# Shaping a minibinder against a bacterial transporter

The binder covers a methionine-rich patch of strands and neighbouring loops on its target, a bacterial transporter protein.

Target sequence: MKNHQIPLALLAACLTMATSVSHAEVVVTGAWVRATVPNQQATGAFMQLLSKTDTTLVSARSDIAGVVEVHEMKMENDVMRMRAVDGLKLPANQPVELKSGGYHLMMMDLKKQLKAGREAQITLTFKNANGESETTYVHAPVALTKPKR

The starting design, a helical minibinder of 84 residues: MSESEKEFKRALEFFLIPFVDKNYSDINKEQIKALKKLAFEVAKKTDDIFDIFDVLFFNFKIKDSDYYKVNPLRKAFKKFKKEQ

In silico complex, binder last:
């Protein structure tokens, strides 16, 4: 008698918890880079950043510059100050402006003169609290002042 | 050219010479002239003094000493923009 029914189907269901990874989508609007004179070594890039989730702008790079950093310009009591900033926090659903007289991208060791009417490519890297990174690519027109919409 | 325009151009020059001498010994007269021209062209297109500060400060590598008196330039710019 070789027919043996096994009455016990023990399925150890490994409940794999599907982890929903929330990807921060950072929307960049109004991006531009200030035009330069010949042999100029640095300029600024400006834009608005909006993230759906809390994240931090941790690094930037560009095809036209050797170094790109987040800097802050402040004026207090007729004194201008400028400093580098390690990481720029983007609170969820709160637009953050990089603008004249505030936070901006300082583009340094420029590889060429930036002429009005040209474009620069900027790459932004964000990191959330979970250590997950995302990259956003930005085409920024070169202009004397903020381009009109 | 108006008197306020001449005053603003002088304020740009006055701001740049001591700033450059203090922080950037390898900047030459040709670069100073080009920066004044750029700052003036920007000034014609904006009411925001910080656009002028960007042109003047971003063109130089900033050191940790990190502050500069700007009031004479602000006053000259304000007067220039009132007369446009």
């Amino acid at each position: 008698m070789k027919n043996h029914q096994i009455p016990l189907a023990l399925l150890a269901a490994c409940l794999t918890m599907a982890t929903s990874v929330s990807h921060a989508e950072v929307v960049v609007t109004g991006a531009w880079v200030r035009a330069t004179v010949p042999n100029q070594q640095a300029t600024g890039a400006f834009m608005q950043l909006l993230s759906k989730t809390d994240t931090t702008l941790v690094s930037a790079r560009s095809d036209i510059a050797g170094v790109v950093e987040v800097h802050e310009m402040k004026m207090e009591n007729d004194v201008m100050r400028m400093r580098a900033v390690d990481g720029l926090k983007l609170p969820a659903n709160q637009p953050v402006e990089l603008k004249s007289g505030g936070y901006h991208l300082m583009m340094m060791d420029l590889k060429k003169q930036l002429k009005a009417g040209r474009e620069a490519q900027i790459t932004l890297t964000f990191k959330n609290a979970n250590g997950e990174s995302e990259t956003t690519y930005v085409h920024a027109p070169v202009a004397l002042t903020k381009p009109k919409r | 050219m108006s008197e306020s325009e001449k005053e603003f151009k002088r304020a740009l020059e006055f701001f740049l010479i001591p700033f450059v001498d203090k922080n950037y010994s390898d900047i030459n007269k040709e670069q100073i002239k080009a920066l004044k021209k750029l700052a003036f062209e920007v000034a014609k297109k904006t009411d925001d003094i910080f656009d002028i500060f960007d042109v003047l400060f971003f063109n130089f590598k900033i050191k940790d000493s990190d502050y500069y008196k700007v009031n004479p330039l602000r006053k000259a710019f304000k007067k220039f923009k009132k007369e446009q």

All structures and effects on binding described here are computed predictions, not laboratory measurements. Each trial makes replacements in the incumbent, the best binder so far, and only an improvement is carried forward.

## 1. K45V

K45, on binder helix 2, rests against target L144. What does a valine do here?

Predicted binding is about the same, so the starting design stays. V45 leaves L144 and grazes target T145, suggesting that the lysine's contact is dispensable.

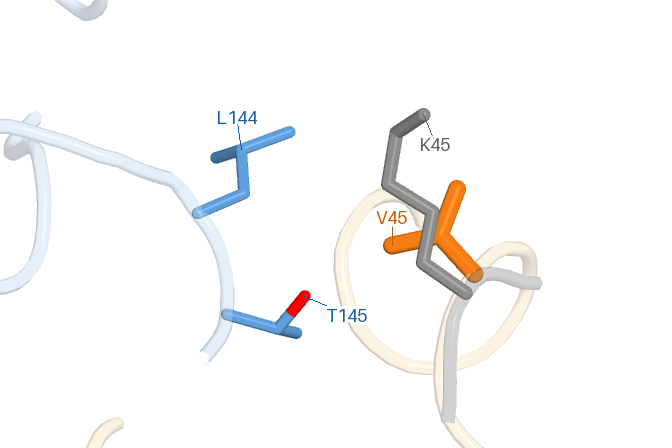
K45V near target L144 and T145, with the old side chain gray, the new one orange and target residues blue. The close-ups each come from a single predicted structure, whose polar contacts are dashed; some don't hold up in repeat predictions, and the text doesn't count them.

## 2. Q31E

Q31, on helix 2, lightly touches target N39. Does a negative charge here matter?

The prediction hardly moves, and Q31 is retained. The similarly sized glutamate makes the same glancing contact.

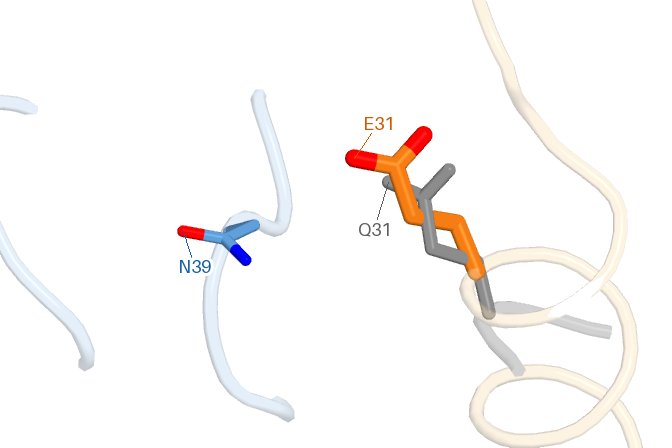
Q31E beside target N39.

## 3. F57A

F57, on helix 3, lies against target M73 and M80. What follows from removing its ring?

The variant is predicted to bind better and becomes the incumbent. A57 only brushes target M80 and M82, while binder Y68 gains contact with M80 and binder F50 loses it. The smaller residue may let its neighbours settle more comfortably.

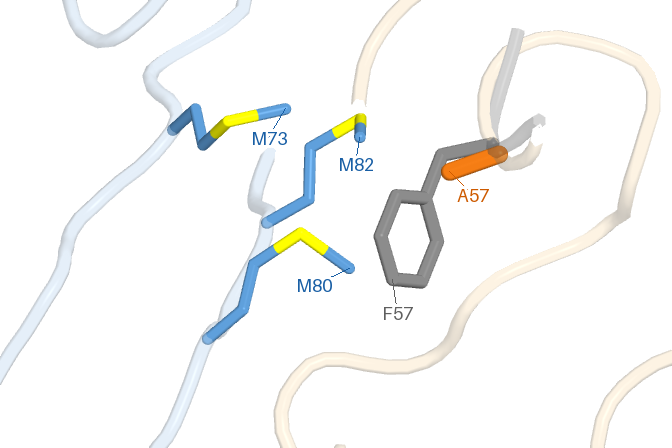
F57A with target M73, M80 and M82.

## 4. F19R+F50R+F58Y+K63R

On helix 3, F50 touches target M73, M75, S100 and G101, and F58 fills a pocket of target T43, G44, F46, M82, H104 and M106. Helix 1's F19 grazes target M80, and loop residue K63 grazes M82. How do three arginines and a tyrosine fare?

They are predicted to diminish binding and are dropped. R19 has no stable contact, R50 loses the methionines, and R63 behaves like the lysine. Y58 keeps the pocket and hydrogen-bonds to H104. Burying polar groups may cost more than that bond returns, but no replacement is isolated.

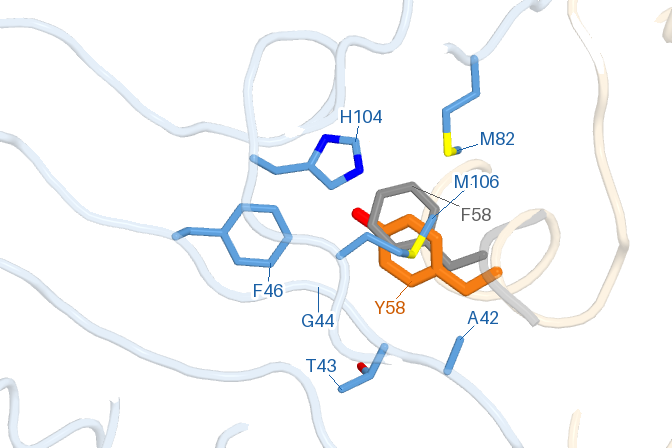
F58Y among target T43, G44, F46, M82, H104 and M106.

## 5. F15T+L35V+F53N+R74K

F15 (helix 1) touches target M80, and F53 (helix 3) spans target M73, M75 and M80. L35 (helix 2) skims target V37 and Q40, and R74 (helix 4) skims M75 and N77. What if all four shrink?

The design is predicted to bind worse, so the incumbent stands. T15 loses its contact, V35 brushes V37, and N53 retains only M80. K74 forms a salt bridge with target D78, but the lost hydrophobic contact plausibly outweighs it.

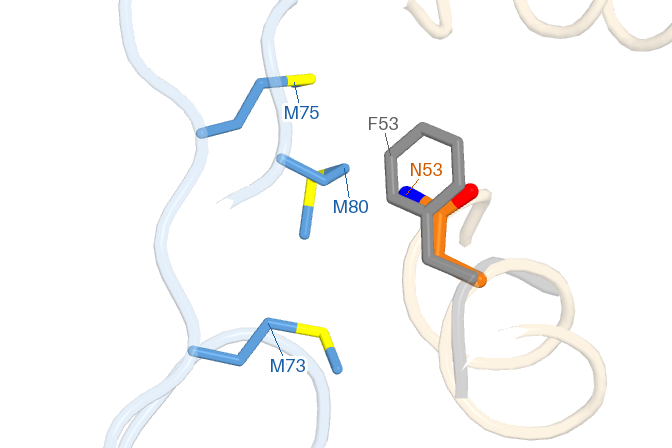
F53N with target M73, M75 and M80.

## 6. L38V+F50I+I62L+Y68F

L38 (helix 2) meets target V37, and F50 reaches target M73, M75, S100 and G101. In the binder's loop, I62 touches target M82 and Y68 pairs backbones with M80. Can other hydrophobic residues do these jobs?

The set is predicted to destabilize the complex and is discarded. V38, L62 and F68 keep their partners, but I50 holds only S100. Binder F53 also loses target M73, and binder D64 loses target R83. The cost may be shared among these changes.

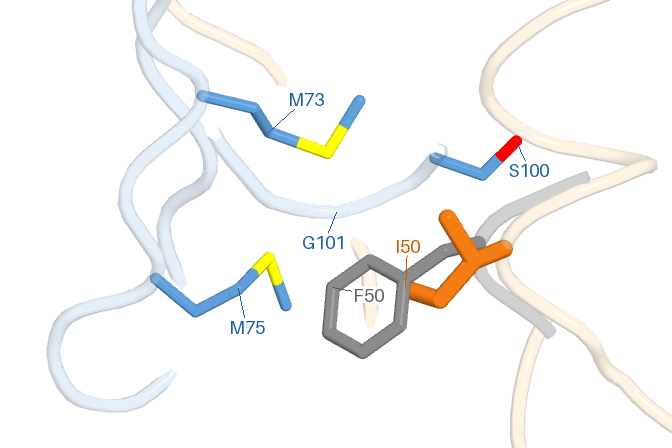
F50I with target M73, M75, S100 and G101.

## 7. L35N

L35 only skims target V37 and Q40. Does a polar residue suit this spot?

Predicted binding worsens, and leucine stays. N35 makes the same faint contacts, so they do not explain the result. Asparagine's poor fit to helices may contribute.

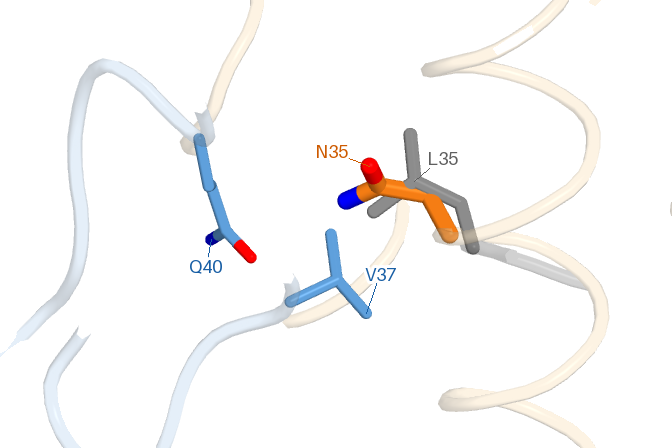
L35N near target V37 and Q40.

## 8. V42L+D51W+D54L+V70Y

On helix 3, D51 and D54 each form a salt bridge with target R34 and a hydrogen bond with S100. V42 (helix 2) touches target L144, while loop residue V70 touches target M75 and pairs backbones with D78. What do bulkier, uncharged residues bring?

The variant is predicted to bind far worse and is rejected. It cannot be placed reliably on the target, so its contacts are unknown. Losing both acidic partners of R34 is a likely cause, though crowding could also matter.

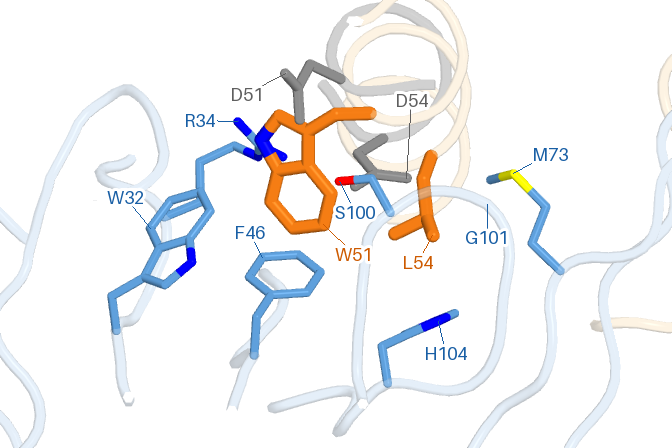
D51W+D54L laid onto the earlier design's pose, near target W32, R34, F46 and S100.

## 9. F58L

F58 occupies the pocket of target T43, G44, F46, M82, H104 and M106. Can leucine stand in?

This replacement is predicted to diminish binding and is not kept. L58 loses T43, G44 and F46, apparently underfilling the pocket. A new salt bridge from binder K61 to target D109 does not compensate.

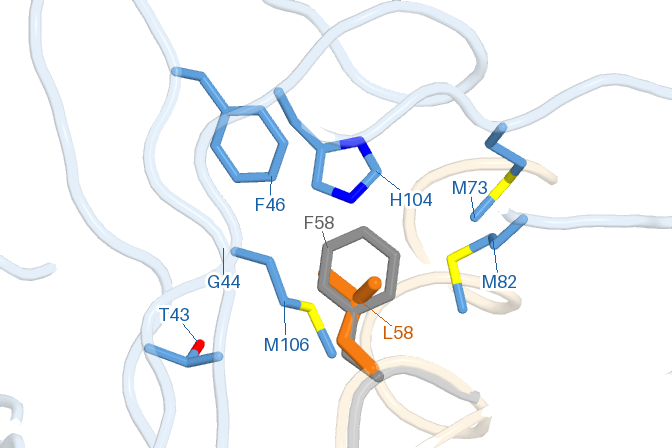
F58L among target T43, G44, F46, M82, H104 and M106.

## 10. F53Q

F53 lies across target M73, M75 and M80. How does glutamine compare?

It is predicted to bind worse, leaving F53 in place. Like asparagine in trial 5, Q53 holds only M80. The flexible, nonpolar methionines probably favor a broad ring over an amide.

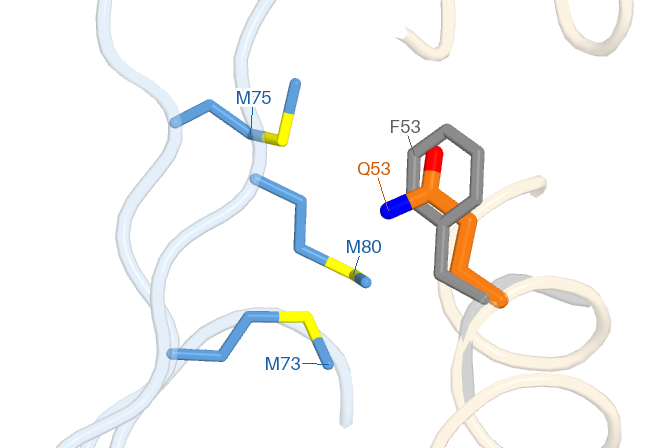
F53Q with target M73, M75 and M80.

## 11. A34V

Binder A34, on helix 2, sits against target V37. What does extra bulk do?

Valine is predicted to destabilize the complex and is dropped. It still touches V37, but binder Q31 loses the hydrogen bond it makes in the incumbent to the backbone of target N39. The branched side chain may nudge the helix out of position.

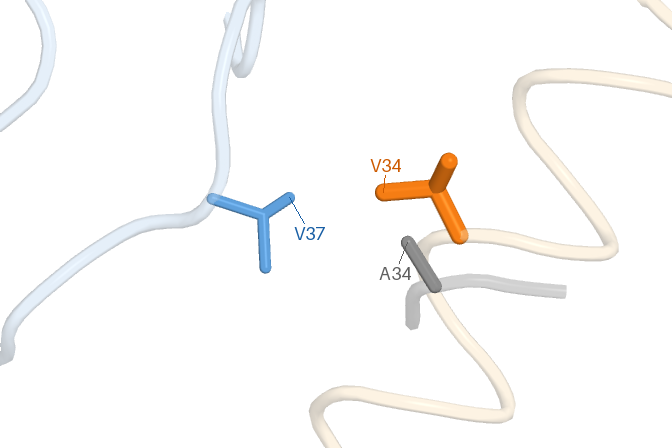
A34V beside target V37.

## 12. Q31T+F50N+K61P+I62P

Q31 bonds to the backbone of target N39, and F50 touches target M73, M75, S100 and G101. In the loop, K61 has no lasting partner and I62 meets target M82. What comes of two small polar residues and two prolines?

Together they are predicted to boost binding, giving a new incumbent. T31 only skims target V37 through Q40, and N50 keeps S100 and G101 without the methionines. P61 grazes target M82 and M106, while P62 rests on R81 and M82. The prolines may stiffen the loop in a useful shape, although no single replacement can be credited.

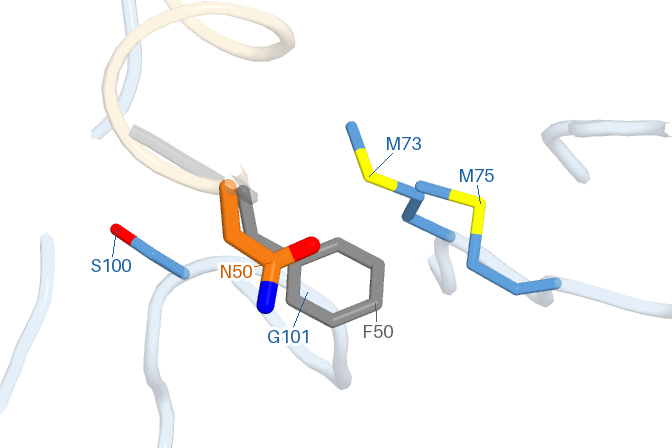
F50N with target M73, M75, S100 and G101.

## 13. K6R

K6, on helix 1, makes no persistent target contact. Does arginine change anything?

Predicted binding is essentially unchanged, and the incumbent holds. R6 keeps the charge and likewise finds no partner.

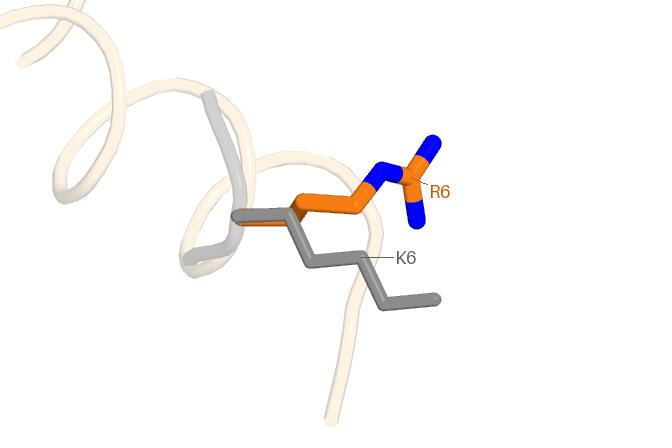
K6R, with no target residue near enough to draw.

## 14. N59S

N59, just past helix 3, touches target Q40 and hydrogen-bonds to the backbone of Q41 and A42. How does the shorter serine do?

It is predicted to diminish binding and is set aside. S59 bonds to Q40 instead, and binder F58 loses target T43 and G44. Asparagine's bonds to the backbone may help seat the neighbouring ring.

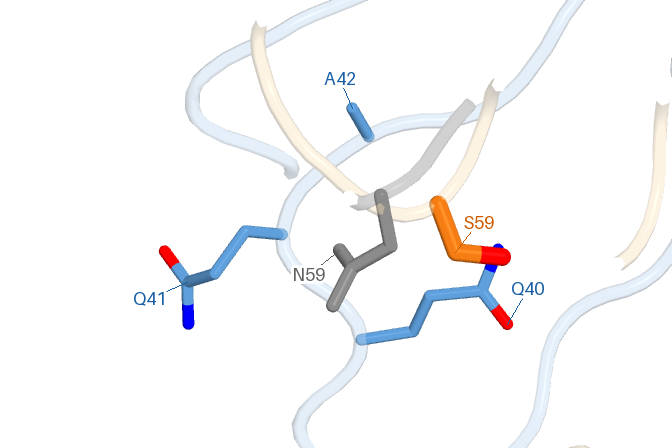
N59S with target Q40, Q41 and A42.

## 15. F58V

F58 now touches target M73 along with the rest of its pocket. What happens with valine?

The design is predicted to bind worse, so F58 remains. V58 reaches target A42, T43 and M106 but loses G44, F46, M73, M82 and H104. Like leucine, it seems too small to span the pocket.

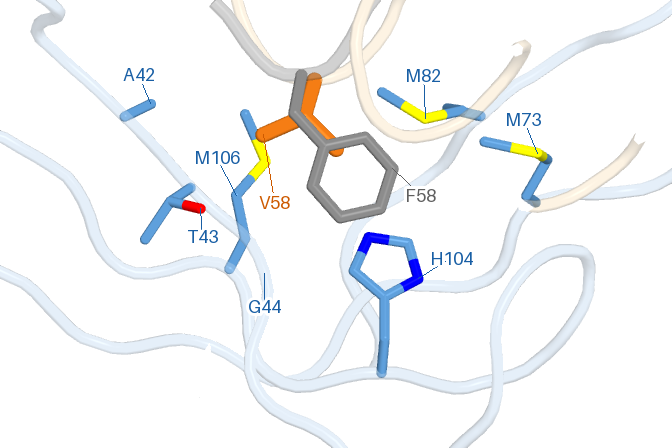
F58V among target A42, T43, G44, M73, M82, H104 and M106.

## 16. K45Y

K45 still leans on target L144. Does an aromatic ring make a difference?

Predicted binding stays about level, and lysine is retained. Like valine earlier, Y45 merely brushes target T145, again suggesting a tolerant position.

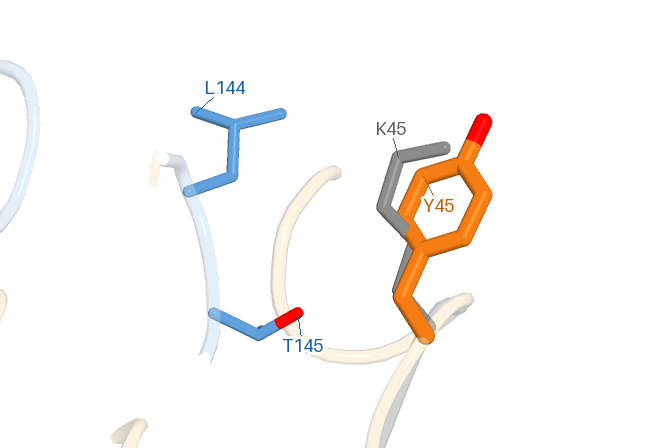
K45Y near target L144 and T145.

## 17. L35K+F53L+D54N+N59E

L35 now rests on target V37, and F53 covers target M73, M75 and M80. D54 pairs with target R34 and S100, and N59 bonds to the target backbone at Q41 and A42. How does this combination fare?

It is predicted to destabilize the complex and is not adopted. K35 only grazes V37 and Q40, L53 loses M75, and E59 loses the A42 bond. N54 hydrogen-bonds to R34 and S100 but cannot form a salt bridge. Any of these losses could contribute.

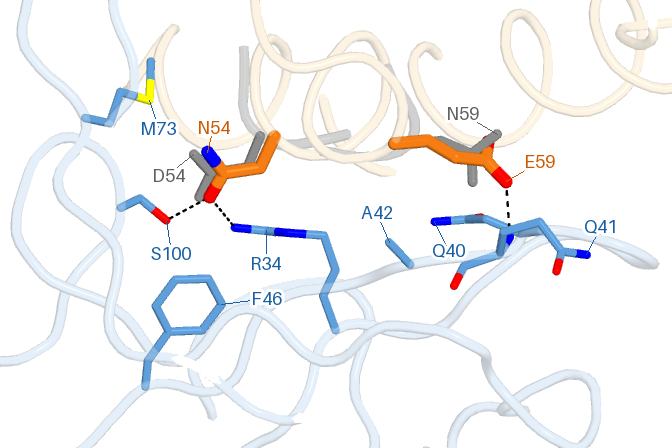
D54N+N59E with target R34, Q40, Q41, A42 and S100.

## 18. F58M+N59S+Y68V+K69D

F58 fills its pocket beside N59's bonds to target Q41 and A42. Further along the loop, Y68 pairs backbones with target M80 and K69 skims target D78. What results from replacing all four?

The variant is predicted to bind worse, and the incumbent stays. M58 loses target T43, G44 and M82, S59 again bonds to Q40, and D69 still skims D78. V68 loses its backbone pairing, and binder P62 leaves target R81 and M82. Both pocket and loop appear to loosen, though their effects cannot be separated.

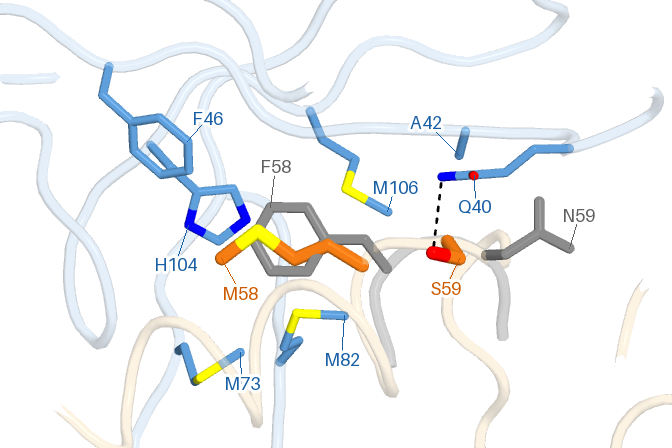
F58M+N59S with target Q40, A42, F46, M73, M82, H104 and M106.

## The resulting design

The best design comes from trial 12 and carries Q31T+F50N+F57A+K61P+I62P. It is predicted to bind better than the start, with a confidently modelled interface.

Final sequence: MSESEKEFKRALEFFLIPFVDKNYSDINKETIKALKKLAFEVAKKTDDINDIFDVLAFNFPPKDSDYYKVNPLRKAFKKFKKEQ

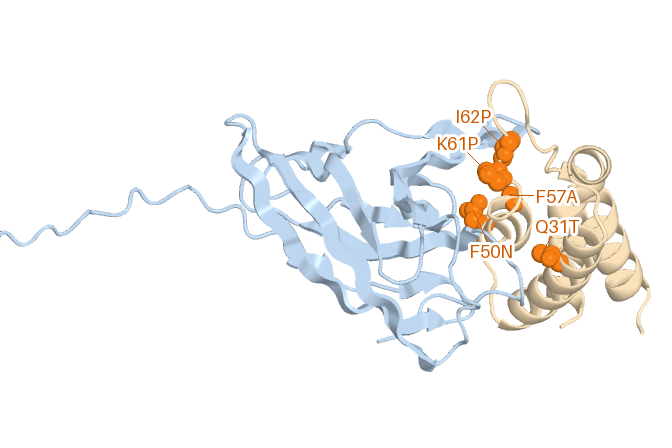
The final complex, with the target pale blue, the binder pale orange and side chains that differ from the start as orange spheres.

## What this target wants

The predictions favor phenylalanine at binder position 58, filling the pocket around target F46, H104 and M106, and at 53, covering target M73, M75 and M80. Beside these rings, they favor binder N59 bonding to the target backbone and D51 and D54 facing target R34, although the aspartates are changed only in combinations.

On the binder's helix 2, small A34 and nonpolar L35 suit target V37. Alanine is preferred to phenylalanine at 57. The favored loop pairs backbones with target M80 and D78 through binder Y68 and V70, and its prolines at 61 and 62 are supported only as a set with T31 and N50. Positions 6 and 45 tolerate the replacements tried.

The predictions argue against shrinking the rings at 53 and 58, shortening N59, enlarging A34, putting asparagine at 35, or trading the acidic pair for hydrophobic bulk. A new hydrogen bond or salt bridge is no assurance of better predicted binding when hydrophobic contact is lost along the way.